A nanobody against a bS18 acetyltransferase, mutation by mutation

The starting design was a 125-residue nanobody that rested all three CDR loops on its target, the [ribosomal protein bS18]-alanine N-acetyltransferase of Chromatiaceae. The structures and binding effects here were computed, so they are presumably sensible estimates, but none was measured.

Target sequence: MQRPRTEPALPLALGLRAMTERDVETVCAADRAAYEHPWTEGIFRDCLRVGYSCWVGELEGKIVAHAAMAVAVGECHILNLCIHPDWQGRGLGRRLLRHLMTFARTRRADSAFLEVRASNSRARALYASEGFCEIGQRPGYYPATKGREDAVVLARAL

Starting nanobody: EVQLLESGGGEVQPGGSLRLSCAASGFTSRFSPMSWYRQAPGKQREWVSTIAYLGRTKYAESVKGRFTISRDNAKNTLYLQMSSLRAEDTAVYYCAKSKFPGMKPPEDEEDFDYWGQGTLVTVKP

Folding the sequences together gives this model.
Amino acid sequence: MQRPRTEPALPLALGLRAMTERDVETVCAADRAAYEHPWTEGIFRDCLRVGYSCWVGELEGKIVAHAAMAVAVGECHILNLCIHPDWQGRGLGRRLLRHLMTFARTRRADSAFLEVRASNSRARALYASEGFCEIGQRPGYYPATKGREDAVVLARAL
Amino acid sequence: EVQLLESGGGEVQPGGSLRLSCAASGFTSRFSPMSWYRQAPGKQREWVSTIAYLGRTKYAESVKGRFTISRDNAKNTLYLQMSSLRAEDTAVYYCAKSKFPGMKPPEDEEDFDYWGQGTLVTVKP
Repeated sequence: MQRPRTEPALPLALGLRAMTERDVETVCAADRAAYEHPWTEGIFRDCLRVGYSCWVGELEGKIVAHAAMAVAVGECHILNLCIHPDWQGRGLGRRLLRHLMTFARTRRADSAFLEVRASNSRARALYASEGFCEIGQRPGYYPATKGREDAVVLARAL
Repeated sequence: EVQLLESGGGEVQPGGSLRLSCAASGFTSRFSPMSWYRQAPGKQREWVSTIAYLGRTKYAESVKGRFTISRDNAKNTLYLQMSSLRAEDTAVYYCAKSKFPGMKPPEDEEDFDYWGQGTLVTVKP
């Protein structure tokens, strides 16, 4: 195994913890950095208020990742899963996704669902590699620069 | 088994108000969007409004500002508050449940896999 001199040492110590209200401004800034159509602070606050499973991932005291998931008996819905652009491409998305699925299992979810933009090939590849399969599409579901973009609906057994 | 049962239809004068209810049973998901559709005599069924998770709503242009969709998760009941009713609002109103969970309110009829039997709203001249 060969390490480039300019990359972080292995392993990265991603610290996962529950998101709190005090994190929302930072989380929203990261979401804005990652997405053309980011969630608002209001959406993140609503998720916390209704008791969704919301997480942040930290490296060296900085929030570099966040997620929101609605969990109930029998099913969960991954609503948001985001790695700050400066830390993408390092396996952090897979680590966060696996954490969410482990948590959902402890809450008796048997199936996980999510939507993703049809054009988001990186996220789709991650989800496929983690056992998600396409179960449908929603035509024109997402806003886009030119018109609208389809969502692909993905699911897996837990 | 998913069951949807609409109620609250009836006869009303122009400018009047009605509140429709849809009692849902046989599914656990608060994550699936729910919708109202309507069908006037001799016309195709048309989308009226959808509510998704976190209270996200969307309305057909013809009803914006006059109709309000809401959801009571404790009672597993969907509502449509209709006000400023017009003759063109006369229709059988249907409740529907989306095939998939989602935060964004869908409008396409093919997104919905369960439908109620309908409740008649008549707005008299």

Numbering runs sequentially along each chain, without an antibody scheme, and residues belong to the binder unless labelled as the target's.

In CDR1, F31 lay against target A70, V71, A72 and E75, and S29 hydrogen-bonded to that glutamate. In CDR2, L54 met target D46, V50 and Y52. CDR3 surrounded target R138 with a salt bridge from D111 and hydrogen bonds from S98 and the backbones of F100 and P101. Further along, M103 contacted target W39 and L79, and K104 lay beside target Y141 and Y142.

Step 1, Y53→L/R56→M, gave a predicted gain. Y53 had only grazed target Y52, whereas leucine settled against target L79, a natural hydrophobic partner. R56 had skimmed target I43, and methionine found no steady partner. The leucine contact may have explained the gain, but the mutations came together, and both were carried forward.

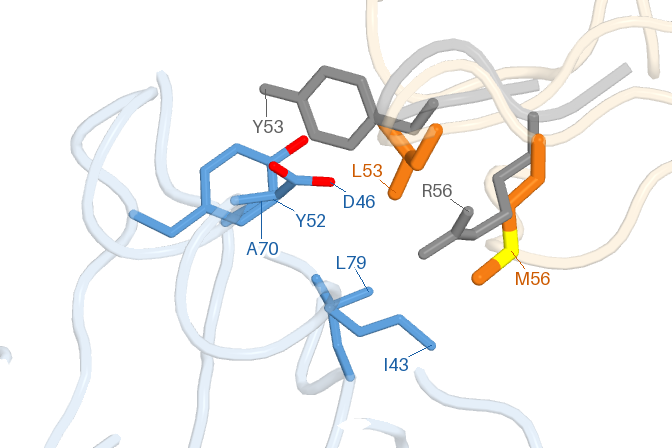
Y53→L/R56→M near target I43, Y52 and L79, with old side chains gray, new ones orange and target residues blue. Here and below, any dashes link polar atoms that lie close in one sampled model; the text counts only contacts that most of the models share.

Step 2, L53→V/M56→W, reduced predicted binding relative to the best design so far. The shorter valine met target Y52 instead of L79, while tryptophan reached target I43. That added contact apparently could not make up for the other changes, and the pair was dropped.

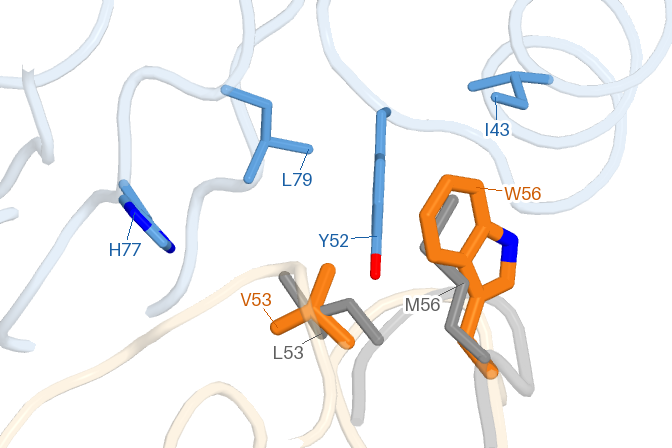
L53→V/M56→W with target I43, Y52 and L79.

Step 3, G102→Y, caused a large predicted loss. Glycine had lightly touched target E115, R138 and Y141, and with tyrosine the nanobody could not be placed reliably. Probably the ring had no room, or the loop needed glycine's backbone freedom.

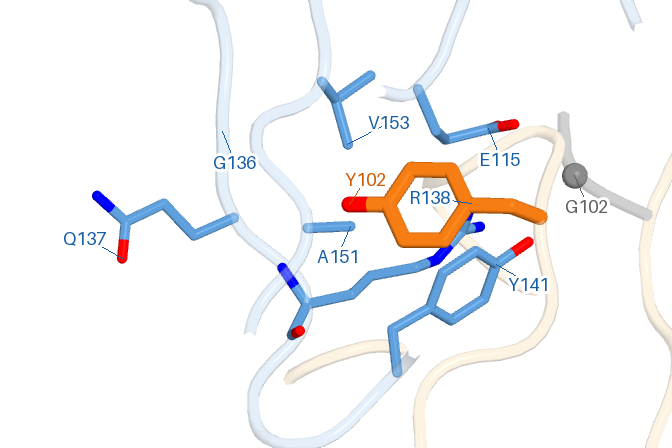
G102→Y laid onto the earlier pose, among target E115, R138 and Y141.

In step 4, P33→D/P106→W sharply reduced predicted binding. Both prolines had only brushed target R138, and the variant had no dependable pose. Proline restricts the backbone, so either might have been shaping its loop.

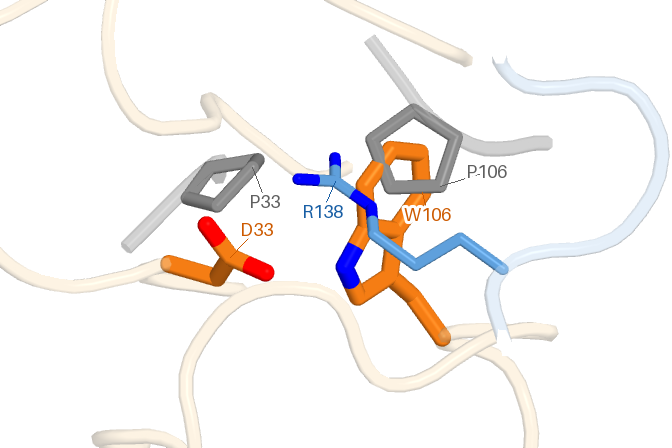
P33→D/P106→W around target R138.

Step 5, L53→Y/D108→K, brought a predicted loss. Tyrosine kept the contact with target L79 and added target H77, while position 108 stayed at the fringe of target P139. These contacts did not explain the loss, and the bulkier ring could not be separated from the charge reversal.

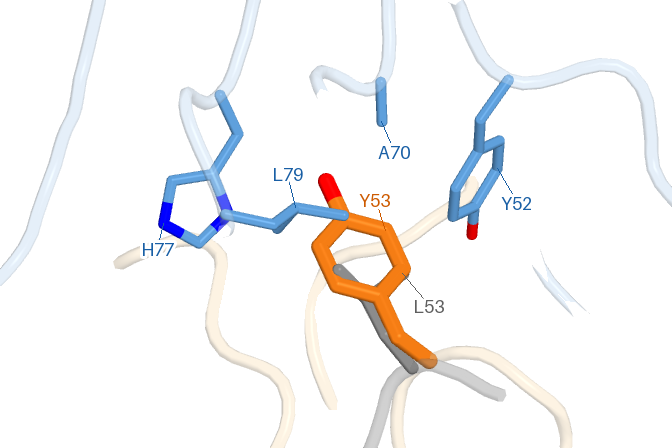
L53→Y beside target H77 and L79.

With F31→R/F100→E in step 6, predicted binding fell steeply. F31 had covered the target strand at A70 to A72, and F100 had rested on target I135, G136, R138 and V153. No trustworthy pose remained. Burying charges on these largely nonpolar patches was probably costly, though either mutation could have been responsible.

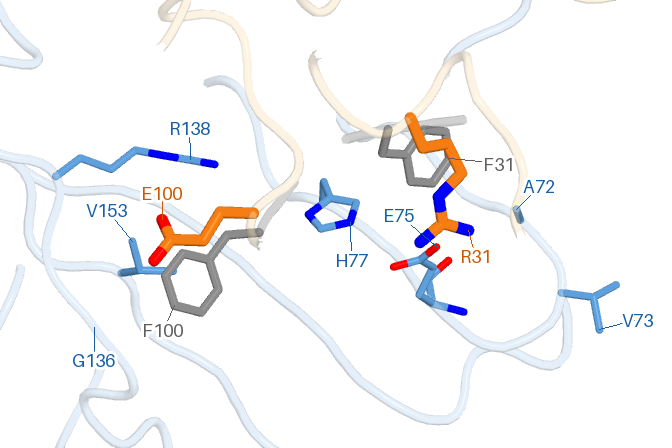
F31→R/F100→E laid onto the earlier pose, near target A72, E75, R138 and V153.

Step 7, K104→Y, improved predicted binding. Tyrosine preserved lysine's backbone hydrogen bond to target Y141 and its packing against target Y141 and Y142, and added a hydrogen bond to target W39. A ring with a polar tip plausibly suited this aromatic corner better than a flexible, charged chain. Although F100 stopped packing against target R138, Y104 joined L53 and M56 in the best design so far.

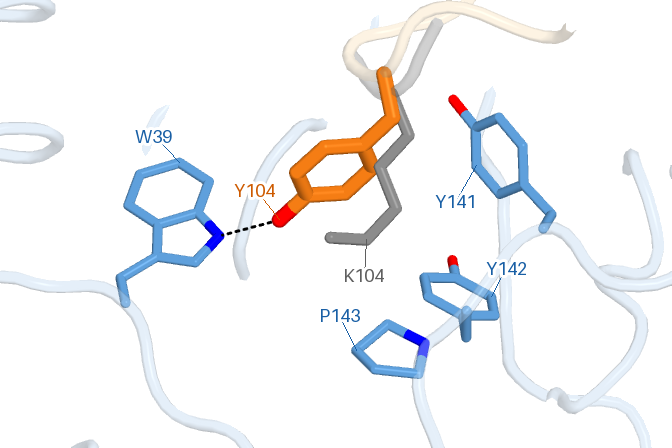
K104→Y among target W39, Y141 and Y142.

Step 8, F31→L, left predicted binding about unchanged. Leucine retained the contacts with target A70, A72, E75 and C76, giving up only target V71. Hydrophobic coverage seemed to matter more here than aromaticity. With no advantage to the change, F31 stayed.

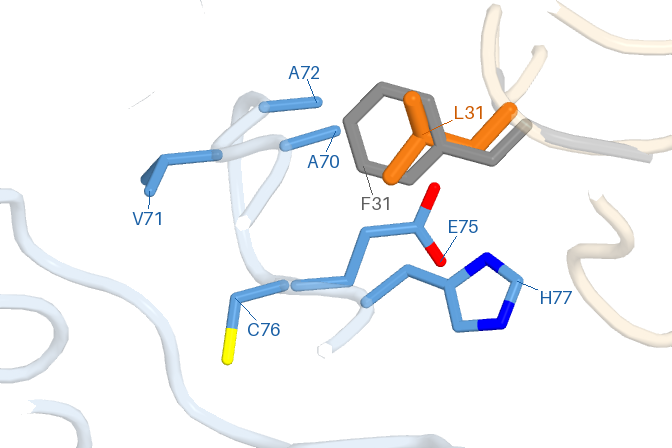
F31→L against target A70, V71, A72 and C76.

Step 9, P105→V, produced a large predicted loss. Neither residue had a lasting contact with the target, but Y104 lost its hydrogen bond to target W39 and M103 left target L79. Proline probably held its neighbours in position, which would make it important without being part of the interface.

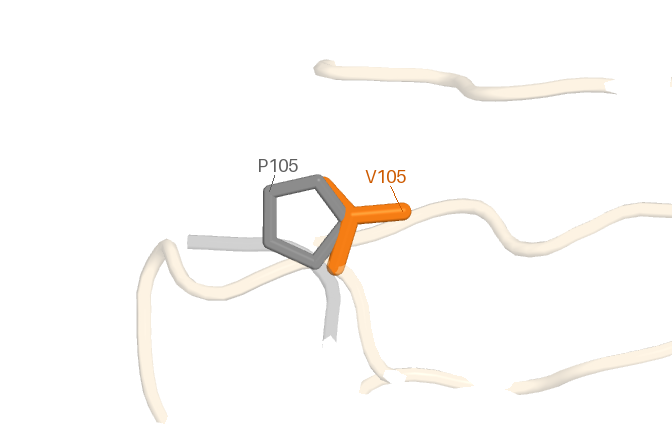
P105→V, with no target residue near enough to draw.

In step 10, F31→L/Y104→K greatly reduced predicted binding. Leucine again missed target V71, and lysine kept the contacts with target Y141 and Y142 but lacked the bond to target W39. Since F31→L alone had been tolerated, removing the tyrosine was the likelier cause, although the mutations may have compounded each other.

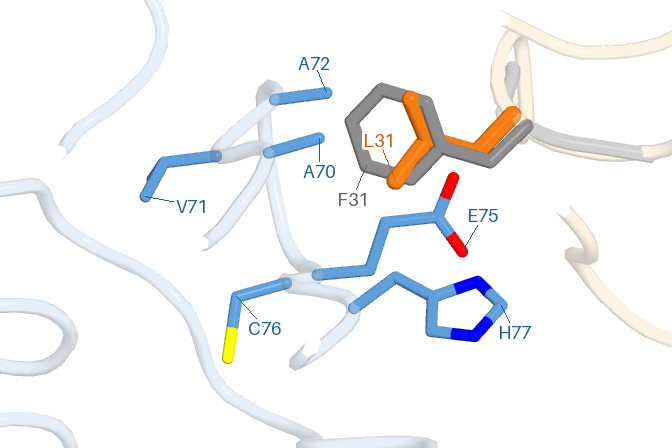
F31→L beside target A70, A72 and E75.

Step 11, S32→G/M56→R, led to a large predicted loss. Position 32 had no steady partner before or after. M56 had by now settled against target I43, which arginine only skimmed. The bond from Y104 to target W39 and the packing of D111 against target R138 also disappeared. K58 no longer sat near the like-charged target R148, but any relief was evidently insufficient.

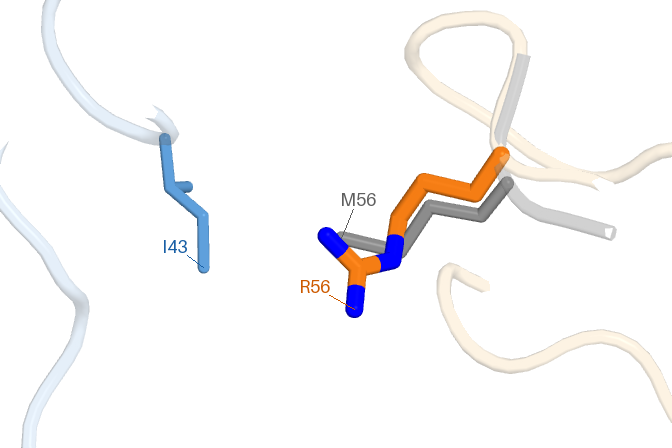
M56→R next to target I43.

Step 12, L54→K/S98→G, strongly reduced predicted binding. L54 had nestled against target D46, C47 and Y52, and S98 had hydrogen-bonded to target R138. Lysine might have seemed a match for the aspartate, yet no convincing pose emerged. Losing leucine's packing, serine's hydroxyl or both could have accounted for this.

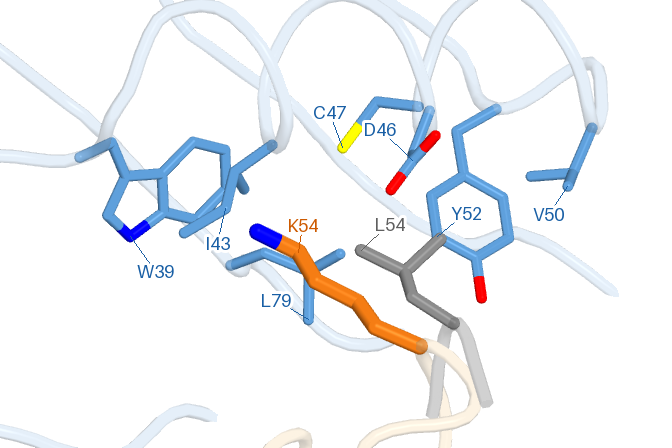
L54→K laid onto the earlier pose, near target D46, C47 and Y52.

Step 13, L53→I, gave a predicted loss. Isoleucine still met target L79 and added target Y52, while R30 gained hydrogen bonds to target V50 and Y52. However, S29 and F31 both lost hold of target E75, and F100 traded target G136 for F113. Branching closer to the backbone may have shifted how the nanobody sat.

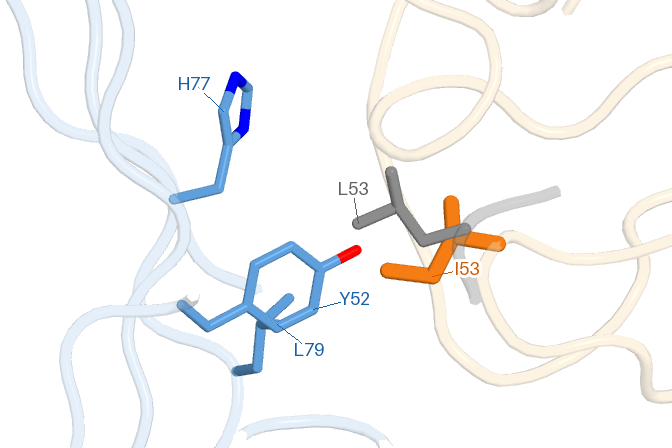
L53→I with target Y52, H77 and L79.

For F100→L/P105→V in step 14, the predicted loss was large. Leucine kept target I135 and V153 and the backbone bond to target R138, and packed against that arginine in place of target G136. V105 made no steady contact, and Y104 again lost its bond to target W39. P105→V had been very damaging alone, so little could be concluded about L100.

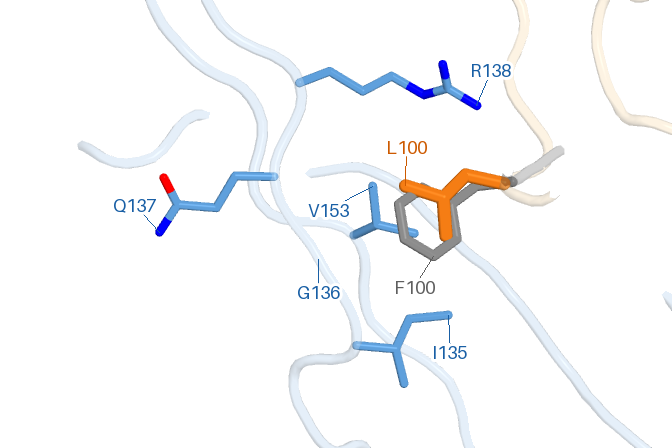
F100→L near target I135, G136, R138 and V153.

Step 15, M56→R alone, reduced predicted binding. Packing against target I43 dwindled to a light touch, M103 left target L79, and Y104 lost its bond to target W39. An uncharged side chain apparently fitted this hydrophobic spot on the helix better. The loss was smaller than in step 11, suggesting that S32→G had added harm there.

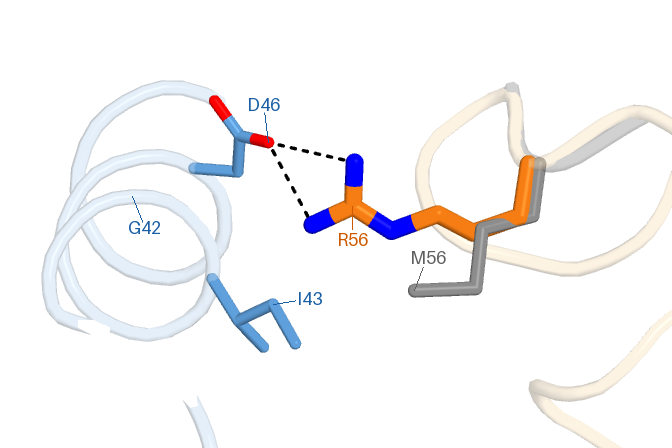
M56→R beside target G42, I43 and D46.

Step 16, S98→Y, resulted in a large predicted loss. Serine had hydrogen-bonded to target R138, whereas the variant could not be positioned with confidence. Tyrosine also carries a hydroxyl, but much further from the backbone, and its ring was probably too bulky here.

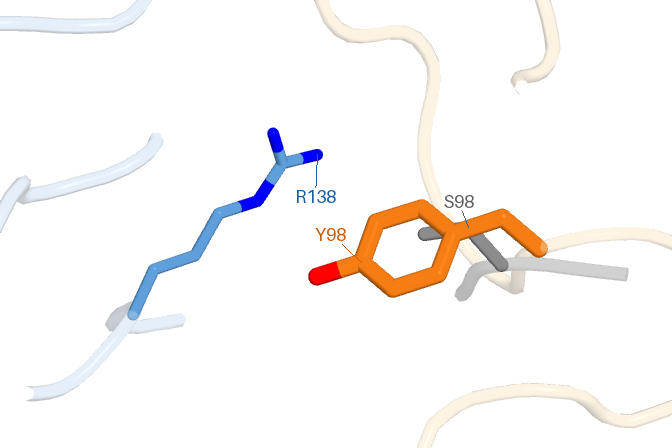
S98→Y near target R138.

In step 17, P101→M lowered predicted binding. Methionine retained target H77 and the backbone bond to target R138 but lost target F113. Despite some new contacts elsewhere, S29 and F31 let go of target E75. Proline's compact ring may have supplied both local fit and loop shape.

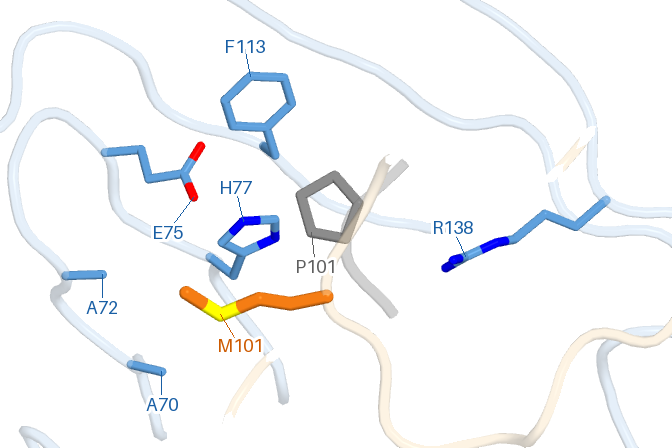
P101→M among target H77, F113 and R138.

Step 18, F31→N, was a predicted loss. Phenylalanine's broad coverage gave way to glancing contacts with target A70, A72 and H77. Together with the tolerance of leucine, this suggested that the patch needed a sizeable nonpolar side chain.

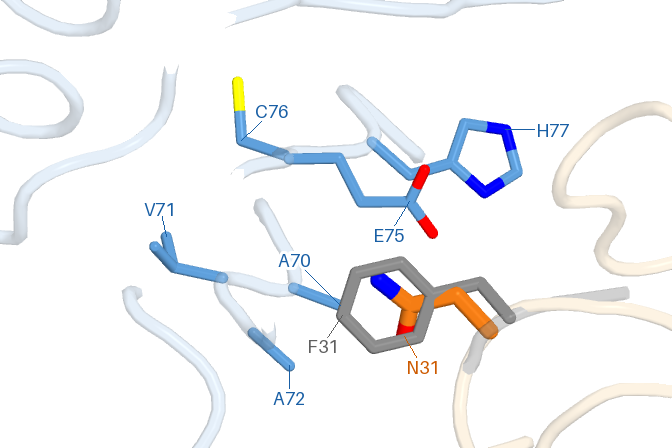
F31→N with target A70, A72 and H77.

The best design overall came from step 7 and carried Y53→L/R56→M/K104→Y. Its predicted binding was greatly improved over the start, and its interface was modelled with moderate confidence.

Final nanobody: EVQLLESGGGEVQPGGSLRLSCAASGFTSRFSPMSWYRQAPGKQREWVSTIALLGMTKYAESVKGRFTISRDNAKNTLYLQMSSLRAEDTAVYYCAKSKFPGMYPPEDEEDFDYWGQGTLVTVKP

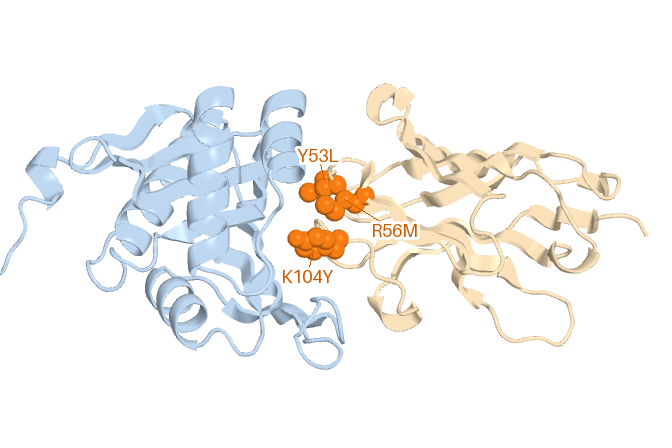
The final complex, with the target pale blue, the binder pale orange and the mutated side chains as orange spheres.

The predictions favored hydrophobic side chains spread across the target's nonpolar patches: phenylalanine or leucine at 31 on target A70 and A72, leucine at 53 on target L79, and methionine at 56 on target I43. L54, against target C47 and Y52, and F100, against target I135 and V153, fitted this pattern, though neither was changed alone. In CDR3, the predictions favored tyrosine at 104 among target W39, Y141 and Y142, with M103 packed alongside, and an intact polar network around target R138 from S98, D111 and the loop backbone.

They argued against bulk at 98 or 102, against charged or small polar residues on the hydrophobic patches, and against replacing P101 or P105. New contacts alone did not ensure a predicted gain, and preserving the shape of CDR3 appeared to matter as much as the side chains that touched the target.